# Reading a Helical Face: A Small Binder on a NusG-like Domain

Let's begin with a tyrosine. It sits on a helix of the target, broad, aromatic and able to hydrogen-bond, and a binder can approach it from more than one side. Our target is the NusG-like N-terminal domain-containing protein from Vibrionaceae, or one domain of it.

Target sequence: MKRWYLVYCKRNEQLRAYQHLTNQSVECFYPKIKVMKTIKSKIQLVEEPLSPSYMFVSFDDQQSLLFSAIRSTRGVVDFVRFGAYPKEVPAELVAALKSYDSLSDRKFAPIDRGVEMNNNGGIEVVFKETCGERREYLFLQMLYQYKSDVVVNNEN

That tyrosine is Tyr144. Along the same helix lie Glu133, Arg134, Tyr137, Leu140 and Lys147, and beside them runs a loop carrying Phe82 and Gly83. So the site offers greasy patches edged with charge.

The binder is an 89-residue minibinder that makes its contacts through helix 1 and helix 3.

Starting binder sequence: DKKLISEFFKLMRRFLFHLMEFEDDLDEDGFERASKEFDKFRKFINDHKDLRDSDDEKIRETYEEAEEFLAKYEKEFEELKKEFEEFLQ

The predicted pose of the binder on its target:
Amino acid sequence: MKRWYLVYCKRNEQLRAYQHLTNQSVECFYPKIKVMKTIKSKIQLVEEPLSPSYMFVSFDDQQSLLFSAIRSTRGVVDFVRFGAYPKEVPAELVAALKSYDSLSDRKFAPIDRGVEMNNNGGIEVVFKETCGERREYLFLQMLYQYKSDVVVNNEN
Amino acid sequence: DKKLISEFFKLMRRFLFHLMEFEDDLDEDGFERASKEFDKFRKFINDHKDLRDSDDEKIRETYEEAEEFLAKYEKEFEELKKEFEEFLQ
């Protein structure tokens, strides 16, 4: 059974990690955004990763050797951990991010204060942020908020 | 400065990440890493208090956001510290 996890990529090597992991038949996803940038005095719509540091990976986590193989892949630094071990990312979060990734119109629409994207915990804010460093921070804040809101029970 | 703004968000990001780790495990390594990042962040804010009155709106907004972050998570971190200290007893 495939489960979703988050990996942290080496600076400027997210695409390399994506390619190598995909070649290992690991399903990968990283959301992208279109950002208006001034390049050589022209305003251009440029597509870039929502977060160049983080990438979602899906694999059968009952095959423990896959953790080592993914961790040692070129461009991958390590799994993101919330504690001692990599933690599964809820499939609902990945699905929500994929939904936002496919809706380019929302990335440029005026923000409505009545956020209807409730349990998506700040996803819209991350997608609308154009400053890369702030977007990275907001991405982690989103993960923190989503973890807090989604943990229902079943602890250990 | 773009580099200054980036450093604020880098420090905020690093502290938040290690706070999340400490919250889950409540162990000595998590405490040490979160404490180190918190001290760096607090020192950086204190060293740059003049930016609250900067002529640059983006710098002022970034500093205000960093102050709000500090106020929010300092309380949470202190509560986790107390919980960790009780756990060691």
């Amino acid at each position: 059974m495939k489960r979703w996890y988050l990996v942290y990529c080496k600076r400027n090597e997210q695409l390399r990690a994506y390619q190598h992991l995909t070649n290992q038949s690991v399903e990968c996803f990283y959301p992208k955004i279109k950002v208006m940038k001034t390049i050589k005095s022209k305003i251009q719509l440029v597509e870039e990763p929502l977060s160049p540091s983080y990438m979602f990976v899906s694999f059968d986590d009952q095959q423990s050797l896959l953790f080592s193989a993914i961790r040692s892949t070129r461009g991958v630094v390590d799994f993101v951990r919330f504690g001692a071990y990599p933690k599964e990312v809820p499939a609902e979060l990945v699905a929500a991010l994929k939904s936002y990734d496919s809706l380019s119109d929302r990335k440029f629409a005026p923000i409505d204060r009545g956020v209807e994207m409730n349990n998506n915990g700040g996803i819209e804010v991350v997608f609308k942020e154009t400053c890369g460093e702030r977007r990275e921070y907001l991405f982690l804040q989103m993960l923190y908020q989503y973890k807090s809101d989604v943990v229902v029970n079943n602890e250990n | 400065d773009k580099k200054l703004i980036s450093e604020f968000f880098k420090l905020m990001r690093r502290f938040l990440f290690h706070l999340m780790e400490f919250e889950d495990d409540l162990d000595e390594d998590g405490f040490e890493r979160a404490s180190k990042e918190f001290d760096k962040f607090r020192k950086f804010i204190n060293d740059h208090k003049d930016l609250r009155d900067s002529d640059d709106e983006k710098i002022r907004e970034t500093y205000e956001e960093a102050e709000e972050f500090l106020a929010k998570y300092e309380k949470e971190f202190e509560e986790l510290k107390k919980e960790f200290e009780e756990f060691l007893q």

Please keep one thing in mind: structures and outcomes here are all computed, and no experiment stands behind them. Each mutant is compared with the parent sequence, meaning the best design so far.

## 1. Phe69Ile

We start on helix 3 of the binder, where Phe69 packs against the target's Tyr137. The change swaps an aromatic ring for a smaller, branched aliphatic chain.

Phe69Ile is expected to weaken binding, so the parent sequence stays. Ile69 still rests on Tyr137, but elsewhere the binder's Phe17 loses its contact with Leu140. Perhaps the smaller side chain simply fills less space against the tyrosine.

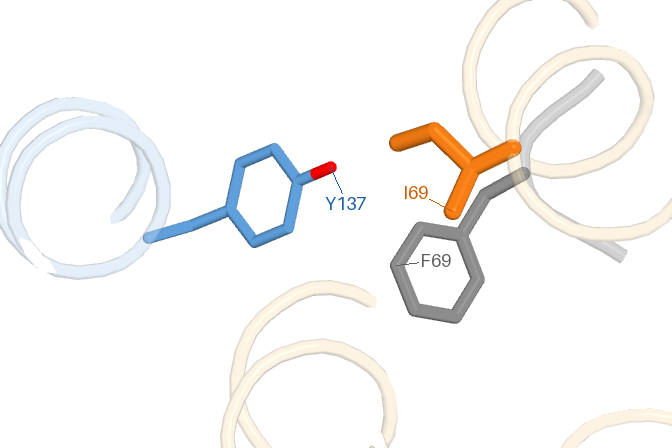
Close-up of Phe69Ile, old side chain gray and new one orange, with the target's Tyr137 in blue. The close-ups each come from a single predicted structure, whose polar contacts are dashed; the discussion ignores those that don't recur across predictions.

## 2. Met20Ile + Asp25Ser + Glu65Gln

Now three changes at once. On helix 1, Met20 packs on Phe82 and Tyr144, while Asp25 touches Gly83 and hydrogen-bonds to the backbone of Ala84. On helix 3, Glu65 forms a salt bridge with Arg134.

Compared with the parent sequence, this mutant is predicted to reduce affinity for the target by a wide margin, and it is dropped. The model finds no binding arrangement it can trust, so there are no new contacts to read. Losing the negative charge opposite Arg134 may contribute, but the three changes cannot be separated.

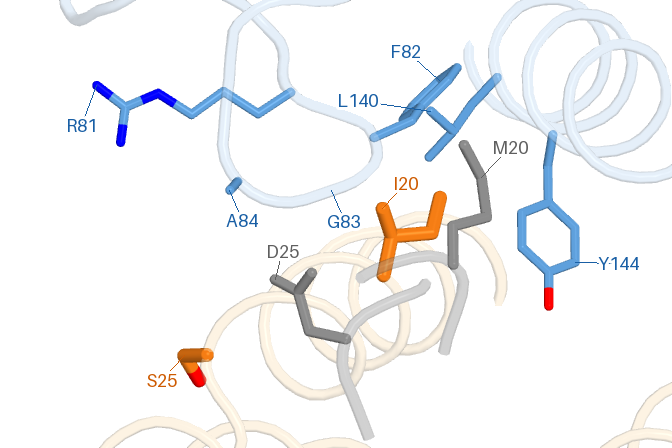
Close-up of Met20Ile and Asp25Ser, with target residues including Phe82, Gly83, Ala84 and Tyr144.

## 3. Phe9Asp

Phe9, near the start of helix 1, packs on Glu133, Arg134 and Tyr137 of the target. The change replaces its ring with a short, negatively charged side chain.

Note on Phe9Asp: predicted binding goes down, and steeply. The parent sequence is kept. Again the model offers no dependable pose. A likely reason is that aspartate gives up the aromatic surface and brings a negative charge towards Glu133.

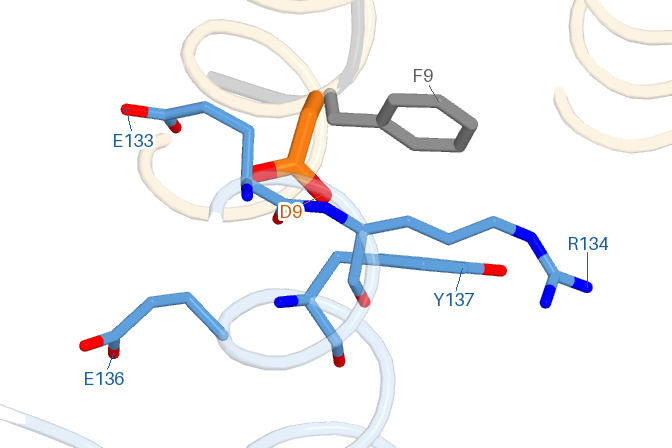
Close-up of Phe9Asp, the mutant laid onto the earlier design's pose, with Glu133, Arg134, Glu136 and Tyr137 of the target.

## 4. Phe9Tyr

Same position, same parent, and so the same three neighbours: Glu133, Arg134 and Tyr137. This time the ring stays and gains a hydroxyl group.

Following Phe9Tyr, the complex with the target is more stable in the prediction, and this mutant becomes the parent sequence. Tyr9 keeps all three packing contacts and adds a hydrogen bond to Arg134. That extra polar contact, made without giving up the ring, plausibly accounts for the gain.

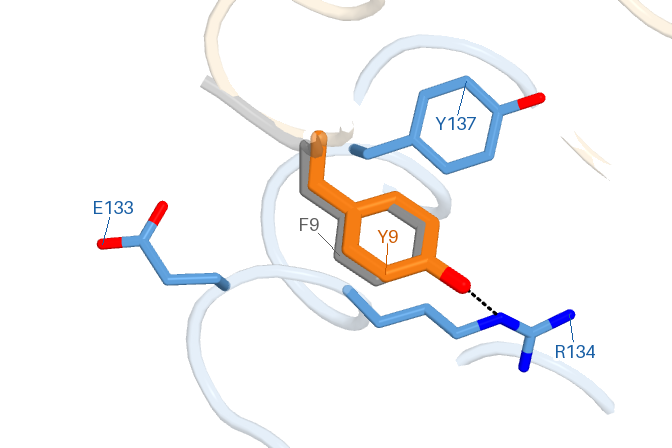
Close-up of Phe9Tyr beside the target's Glu133, Arg134 and Tyr137.

## 5. Leu19Gln

Leu19 sits on helix 1 and makes only a marginal contact with Tyr144. The change puts a polar amide where there was a greasy side chain.

The model says Leu19Gln weakens the interface with the target, and the parent sequence stands. Yet Gln19 grazes Tyr144 much as the leucine did. The listed contacts don't explain the drop; the loss of greasy character next to an aromatic ring is only a possibility.

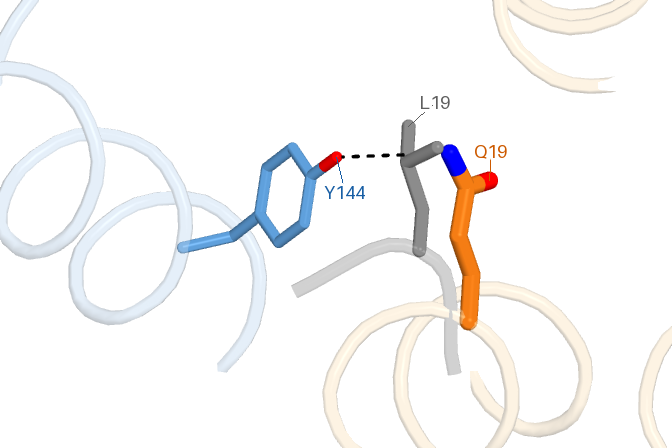
Close-up of Leu19Gln, with Tyr144 of the target.

## 6. Glu23Ser + Asp25Tyr + Leu80Tyr

Three changes again. On helix 1, Glu23 packs on Tyr144 and forms a salt bridge with Lys147; Asp25 packs on Gly83 and hydrogen-bonds to the backbone of Gly83 and Ala84. Leu80, on helix 3, has no steady contact with the target.

Modelled in complex with the target, this mutant is seemingly a stronger binder, and it becomes the parent sequence. Ser23 hydrogen-bonds to Lys147, Tyr25 packs on Phe82 and Tyr85, and Tyr80 hydrogen-bonds to Tyr144. Added aromatic surface may help, but the gain belongs to the trio, not to any one member.

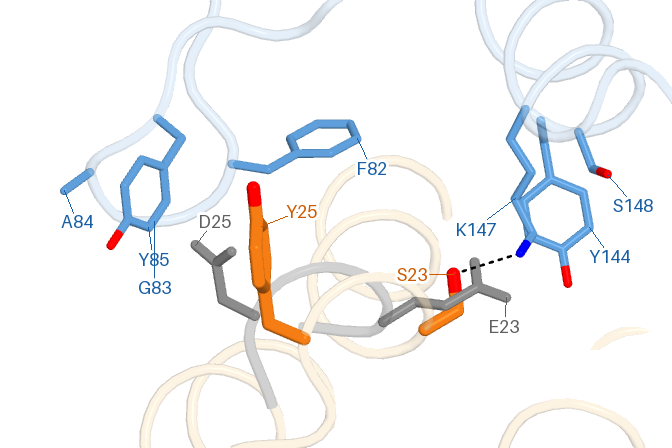
Close-up of Asp25Tyr and Glu23Ser, with target residues including Phe82, Gly83, Tyr85, Tyr144 and Lys147.

## 7. Phe17Met

In the current parent, Phe17 on helix 1 packs on the target's Val80 and Phe82. The change trades the ring for a flexible, still greasy chain.

Phe17Met is expected to leave binding as it is, and the parent sequence is retained. Met17 holds on to Phe82, leaves Val80 and picks up Leu140, while the binder's Arg13 loses a hydrogen bond to the backbone of Glu133. One greasy side chain seems able to stand in for the other here.

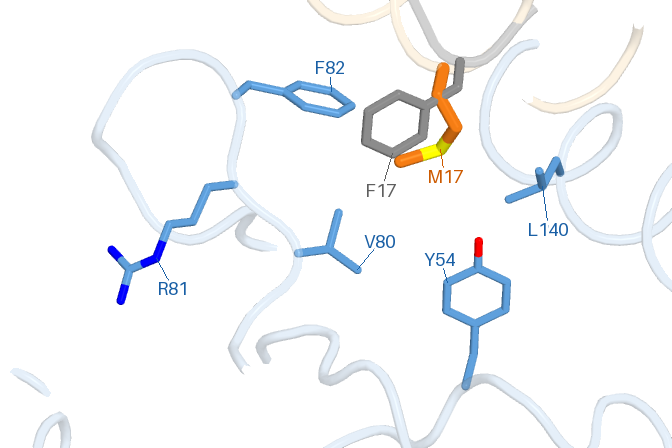
Close-up of Phe17Met, with target residues including Val80, Phe82 and Leu140.

## 8. Arg13Leu + Tyr25Trp + Phe69Leu

Arg13, on helix 1, forms a salt bridge with Glu133, hydrogen-bonds to that residue's backbone, and packs on Glu136, Tyr137 and Leu140. Tyr25 packs on Phe82 and Tyr85. Phe69 packs on Tyr137. All three change together.

Compared with the parent sequence, this mutant is predicted to reduce affinity for the target severely, and it is not carried forward. No reliable pose emerges. Losing the positive charge beside Glu133 is a reasonable suspect, though nothing here isolates it.

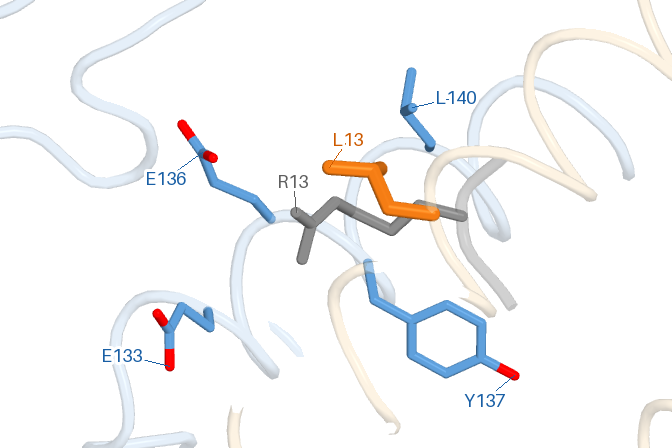
Close-up of Arg13Leu, with Glu133, Glu136, Tyr137 and Leu140 of the target.

## 9. Leu16Tyr + Glu21Arg + Tyr25Pro

All three positions are on helix 1. Leu16 packs on Leu140, Gln141 and Tyr144. Glu21 packs on Phe82 and hydrogen-bonds to the backbone of Gly83. Tyr25 packs on Phe82 and Tyr85.

Note on this trio: predicted binding goes down, and the parent sequence remains. Tyr16 finds Tyr137 and a hydrogen bond to Gln141 but leaves Leu140, and Pro25 has no steady contact. Arg21 lies against the target's Arg81, where two positive charges should repel. That may be part of the cost, but the shares can't be divided.

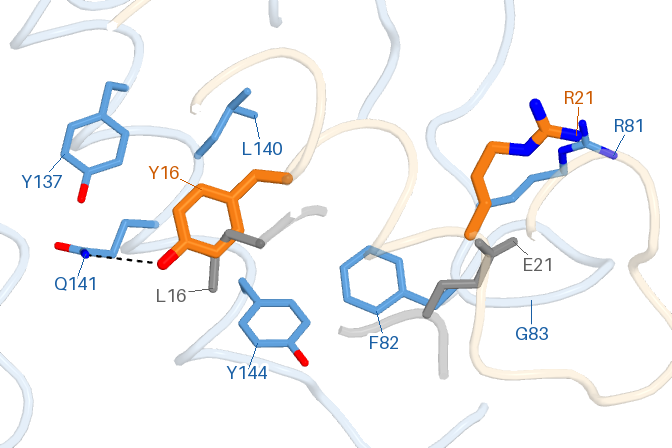
Close-up of Leu16Tyr and Glu21Arg, with target residues including Arg81, Phe82, Gly83, Gln141 and Tyr144.

## 10. Glu76Gln

On helix 3, Glu76 both packs on Tyr144 and hydrogen-bonds to it. The change keeps the size and shape roughly the same but removes the charge.

Following Glu76Gln, the predicted complex with the target is less stable, so the parent sequence holds. Gln76 keeps the hydrogen bond but not the packing. On helix 1, Arg13 and Phe17 also lose contacts, including Phe17 on Phe82. Why so mild a swap reaches that far, the contacts don't say.

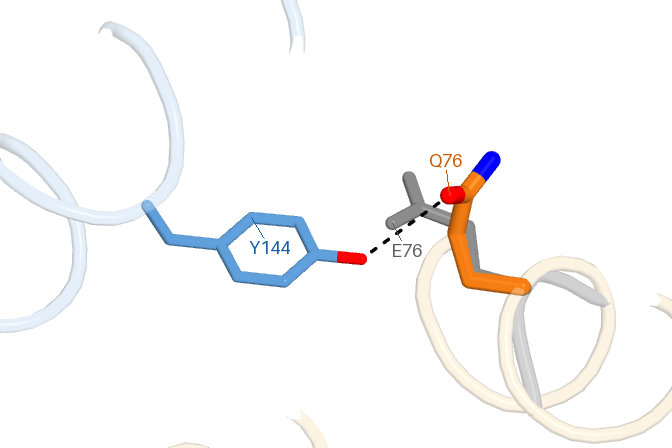
Close-up of Glu76Gln, the old binder laid onto the new pose, with Tyr144 of the target.

## 11. Leu16Gln

Back to Leu16, which packs on Leu140, Gln141 and Tyr144, and this time it changes alone. A polar amide replaces the greasy side chain.

The model says Leu16Gln greatly weakens the interface with the target, and the parent sequence stays. Gln16 only skims Tyr137, Gln141 and Tyr144. Nearby, Phe17, Leu19 and Met20 each lose a contact as well. The likely reason is that a polar side chain sits poorly in such a greasy spot.

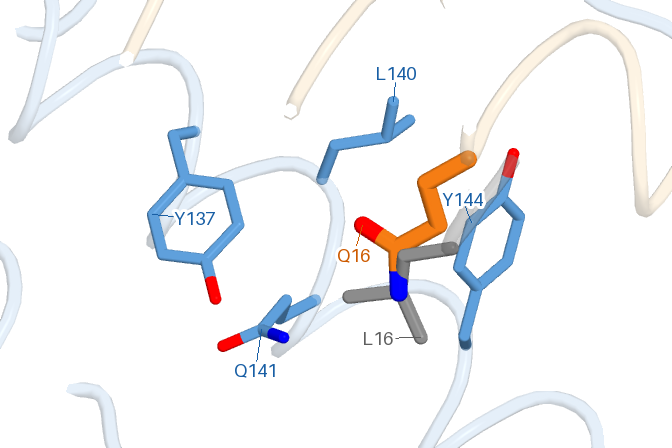
Close-up of Leu16Gln, with Tyr137, Leu140, Gln141 and Tyr144 of the target.

## 12. Tyr9Asp

We return to position 9, where the parent now has a tyrosine packing on Glu133, Arg134 and Tyr137 and hydrogen-bonding to Arg134. The change brings in aspartate.

Modelled with the target, the Tyr9Asp mutant is seemingly a far weaker binder, and it is set aside. The model has no pose it trusts. As with aspartate at this position before, the lost ring and the negative charge near Glu133 are the probable reasons.

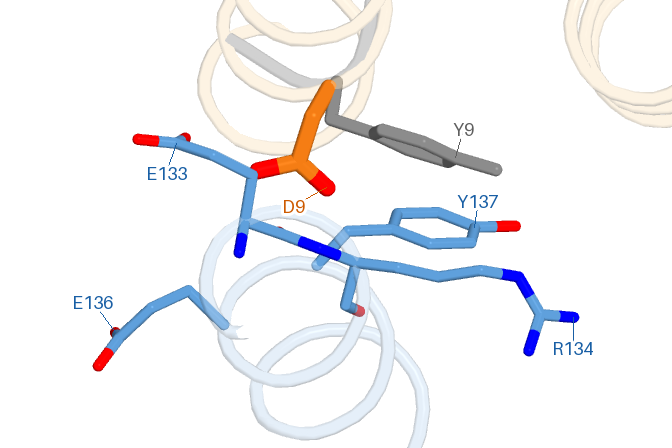
Close-up of Tyr9Asp, the mutant laid onto the earlier design's pose, with Glu133, Arg134, Glu136 and Tyr137 of the target.

## 13. Met20Trp

Met20, on helix 1, packs on Phe82, Leu143 and Tyr144. The change installs the largest of the natural side chains.

Met20Trp is expected to improve binding, and it becomes the parent sequence. Trp20 keeps those contacts and adds Lys87, Leu140 and Lys147. There is a price: Tyr9 loses its hydrogen bond to Arg134, and Arg13 loses one to the backbone of Glu133. The broad aromatic surface presumably more than repays it.

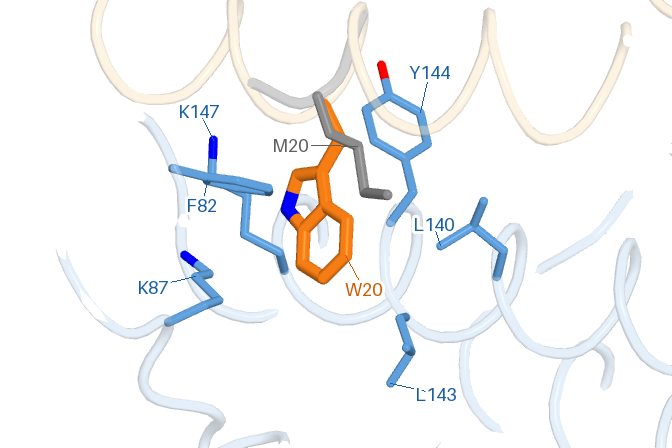
Close-up of Met20Trp, with Phe82, Lys87, Leu140, Leu143, Tyr144 and Lys147 of the target.

## 14. Glu68Asn

Glu68 is on helix 3 and has no steady contact with the target. The change removes its charge and shortens it.

Compared with the parent sequence, Glu68Asn is predicted to preserve affinity for the target, and the parent is kept. Asn68 touches nothing steadily either, although Arg13 gains a salt bridge with Glu136. A position without contacts probably has little to lose.

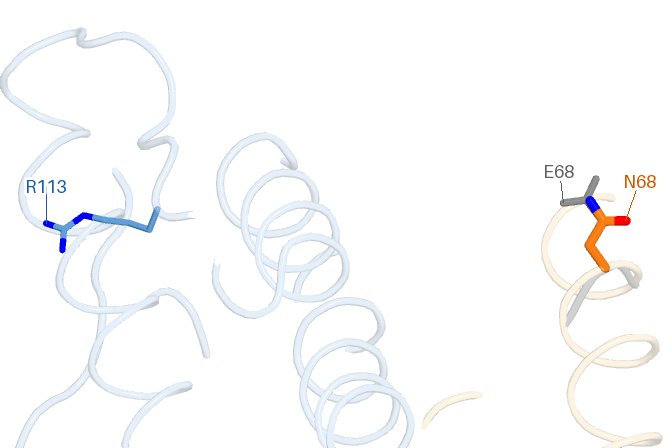
Close-up of Glu68Asn, with Arg113 of the target.

## 15. Met12Tyr + Leu16Asn + Glu21Gln

Three changes on helix 1. Met12 packs on Tyr137, Leu16 on Leu140, Gln141 and Tyr144, and Glu21 on Phe82, with a hydrogen bond to the backbone of Gly83.

Note on this mutant: predicted binding goes down a long way, and the parent sequence stands. No trustworthy pose appears. Polar Asn16 is a natural suspect, since glutamine alone does badly there, but the other two changes may share the blame.

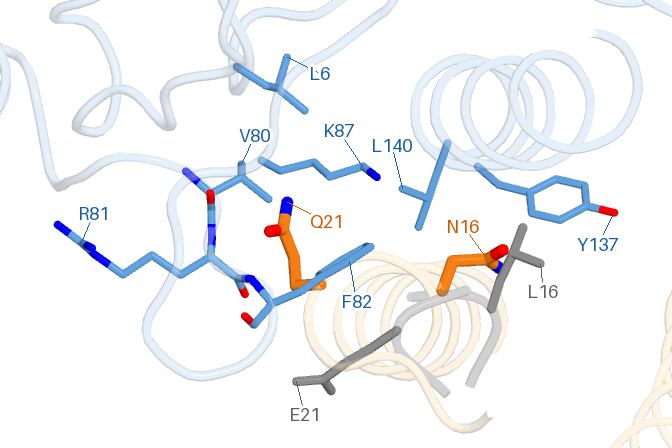
Close-up of Glu21Gln and Leu16Asn, the mutant laid onto the earlier design's pose, with target residues including Phe82, Tyr137 and Leu140.

## The best design

The best of the series is the Met20Trp mutant, which also carries Phe9Tyr, Glu23Ser, Asp25Tyr and Leu80Tyr. It is predicted to bind far better than the starting design.

Final binder sequence: DKKLISEFYKLMRRFLFHLWEFSDYLDEDGFERASKEFDKFRKFINDHKDLRDSDDEKIRETYEEAEEFLAKYEKEFEEYKKEFEEFLQ

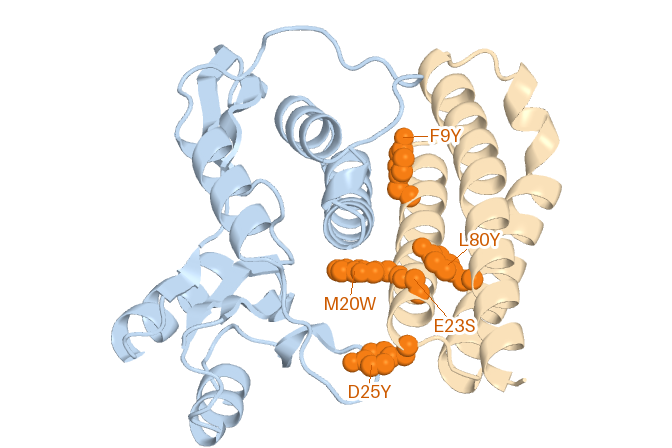
The whole final complex, target pale blue and binder pale orange, with the side chains that differ from the start shown as orange spheres.

## What this target wants from a binder

The predictions favor a greasy, aromatic helix 1 with charges at its edges. Position 9 wants an aromatic ring, tyrosine ahead of phenylalanine, and aspartate should be avoided. Position 16 wants leucine; glutamine is costly there. Position 20 rewards tryptophan, which spreads across Phe82, Leu140 and Tyr144. Position 17 accepts phenylalanine or methionine, and position 19 prefers leucine to glutamine.

On helix 3, phenylalanine is favored over isoleucine at position 69, against Tyr137, and glutamate over glutamine at position 76, beside Tyr144. Position 68 looks free to vary.

Other lessons are less certain, because the changes came in groups. Keeping Arg13 opposite Glu133, Glu65 opposite Arg134, and Glu21 near Gly83 and away from a positive charge all make chemical sense, but none is tested alone. The same goes for Ser23, Tyr25 and Tyr80, which are favored as a set.

In short, the predictions favor meeting Tyr137, Tyr144 and Phe82 with greasy or aromatic side chains, matching charges around the rim, and keeping polar replacements out of the middle of helix 1.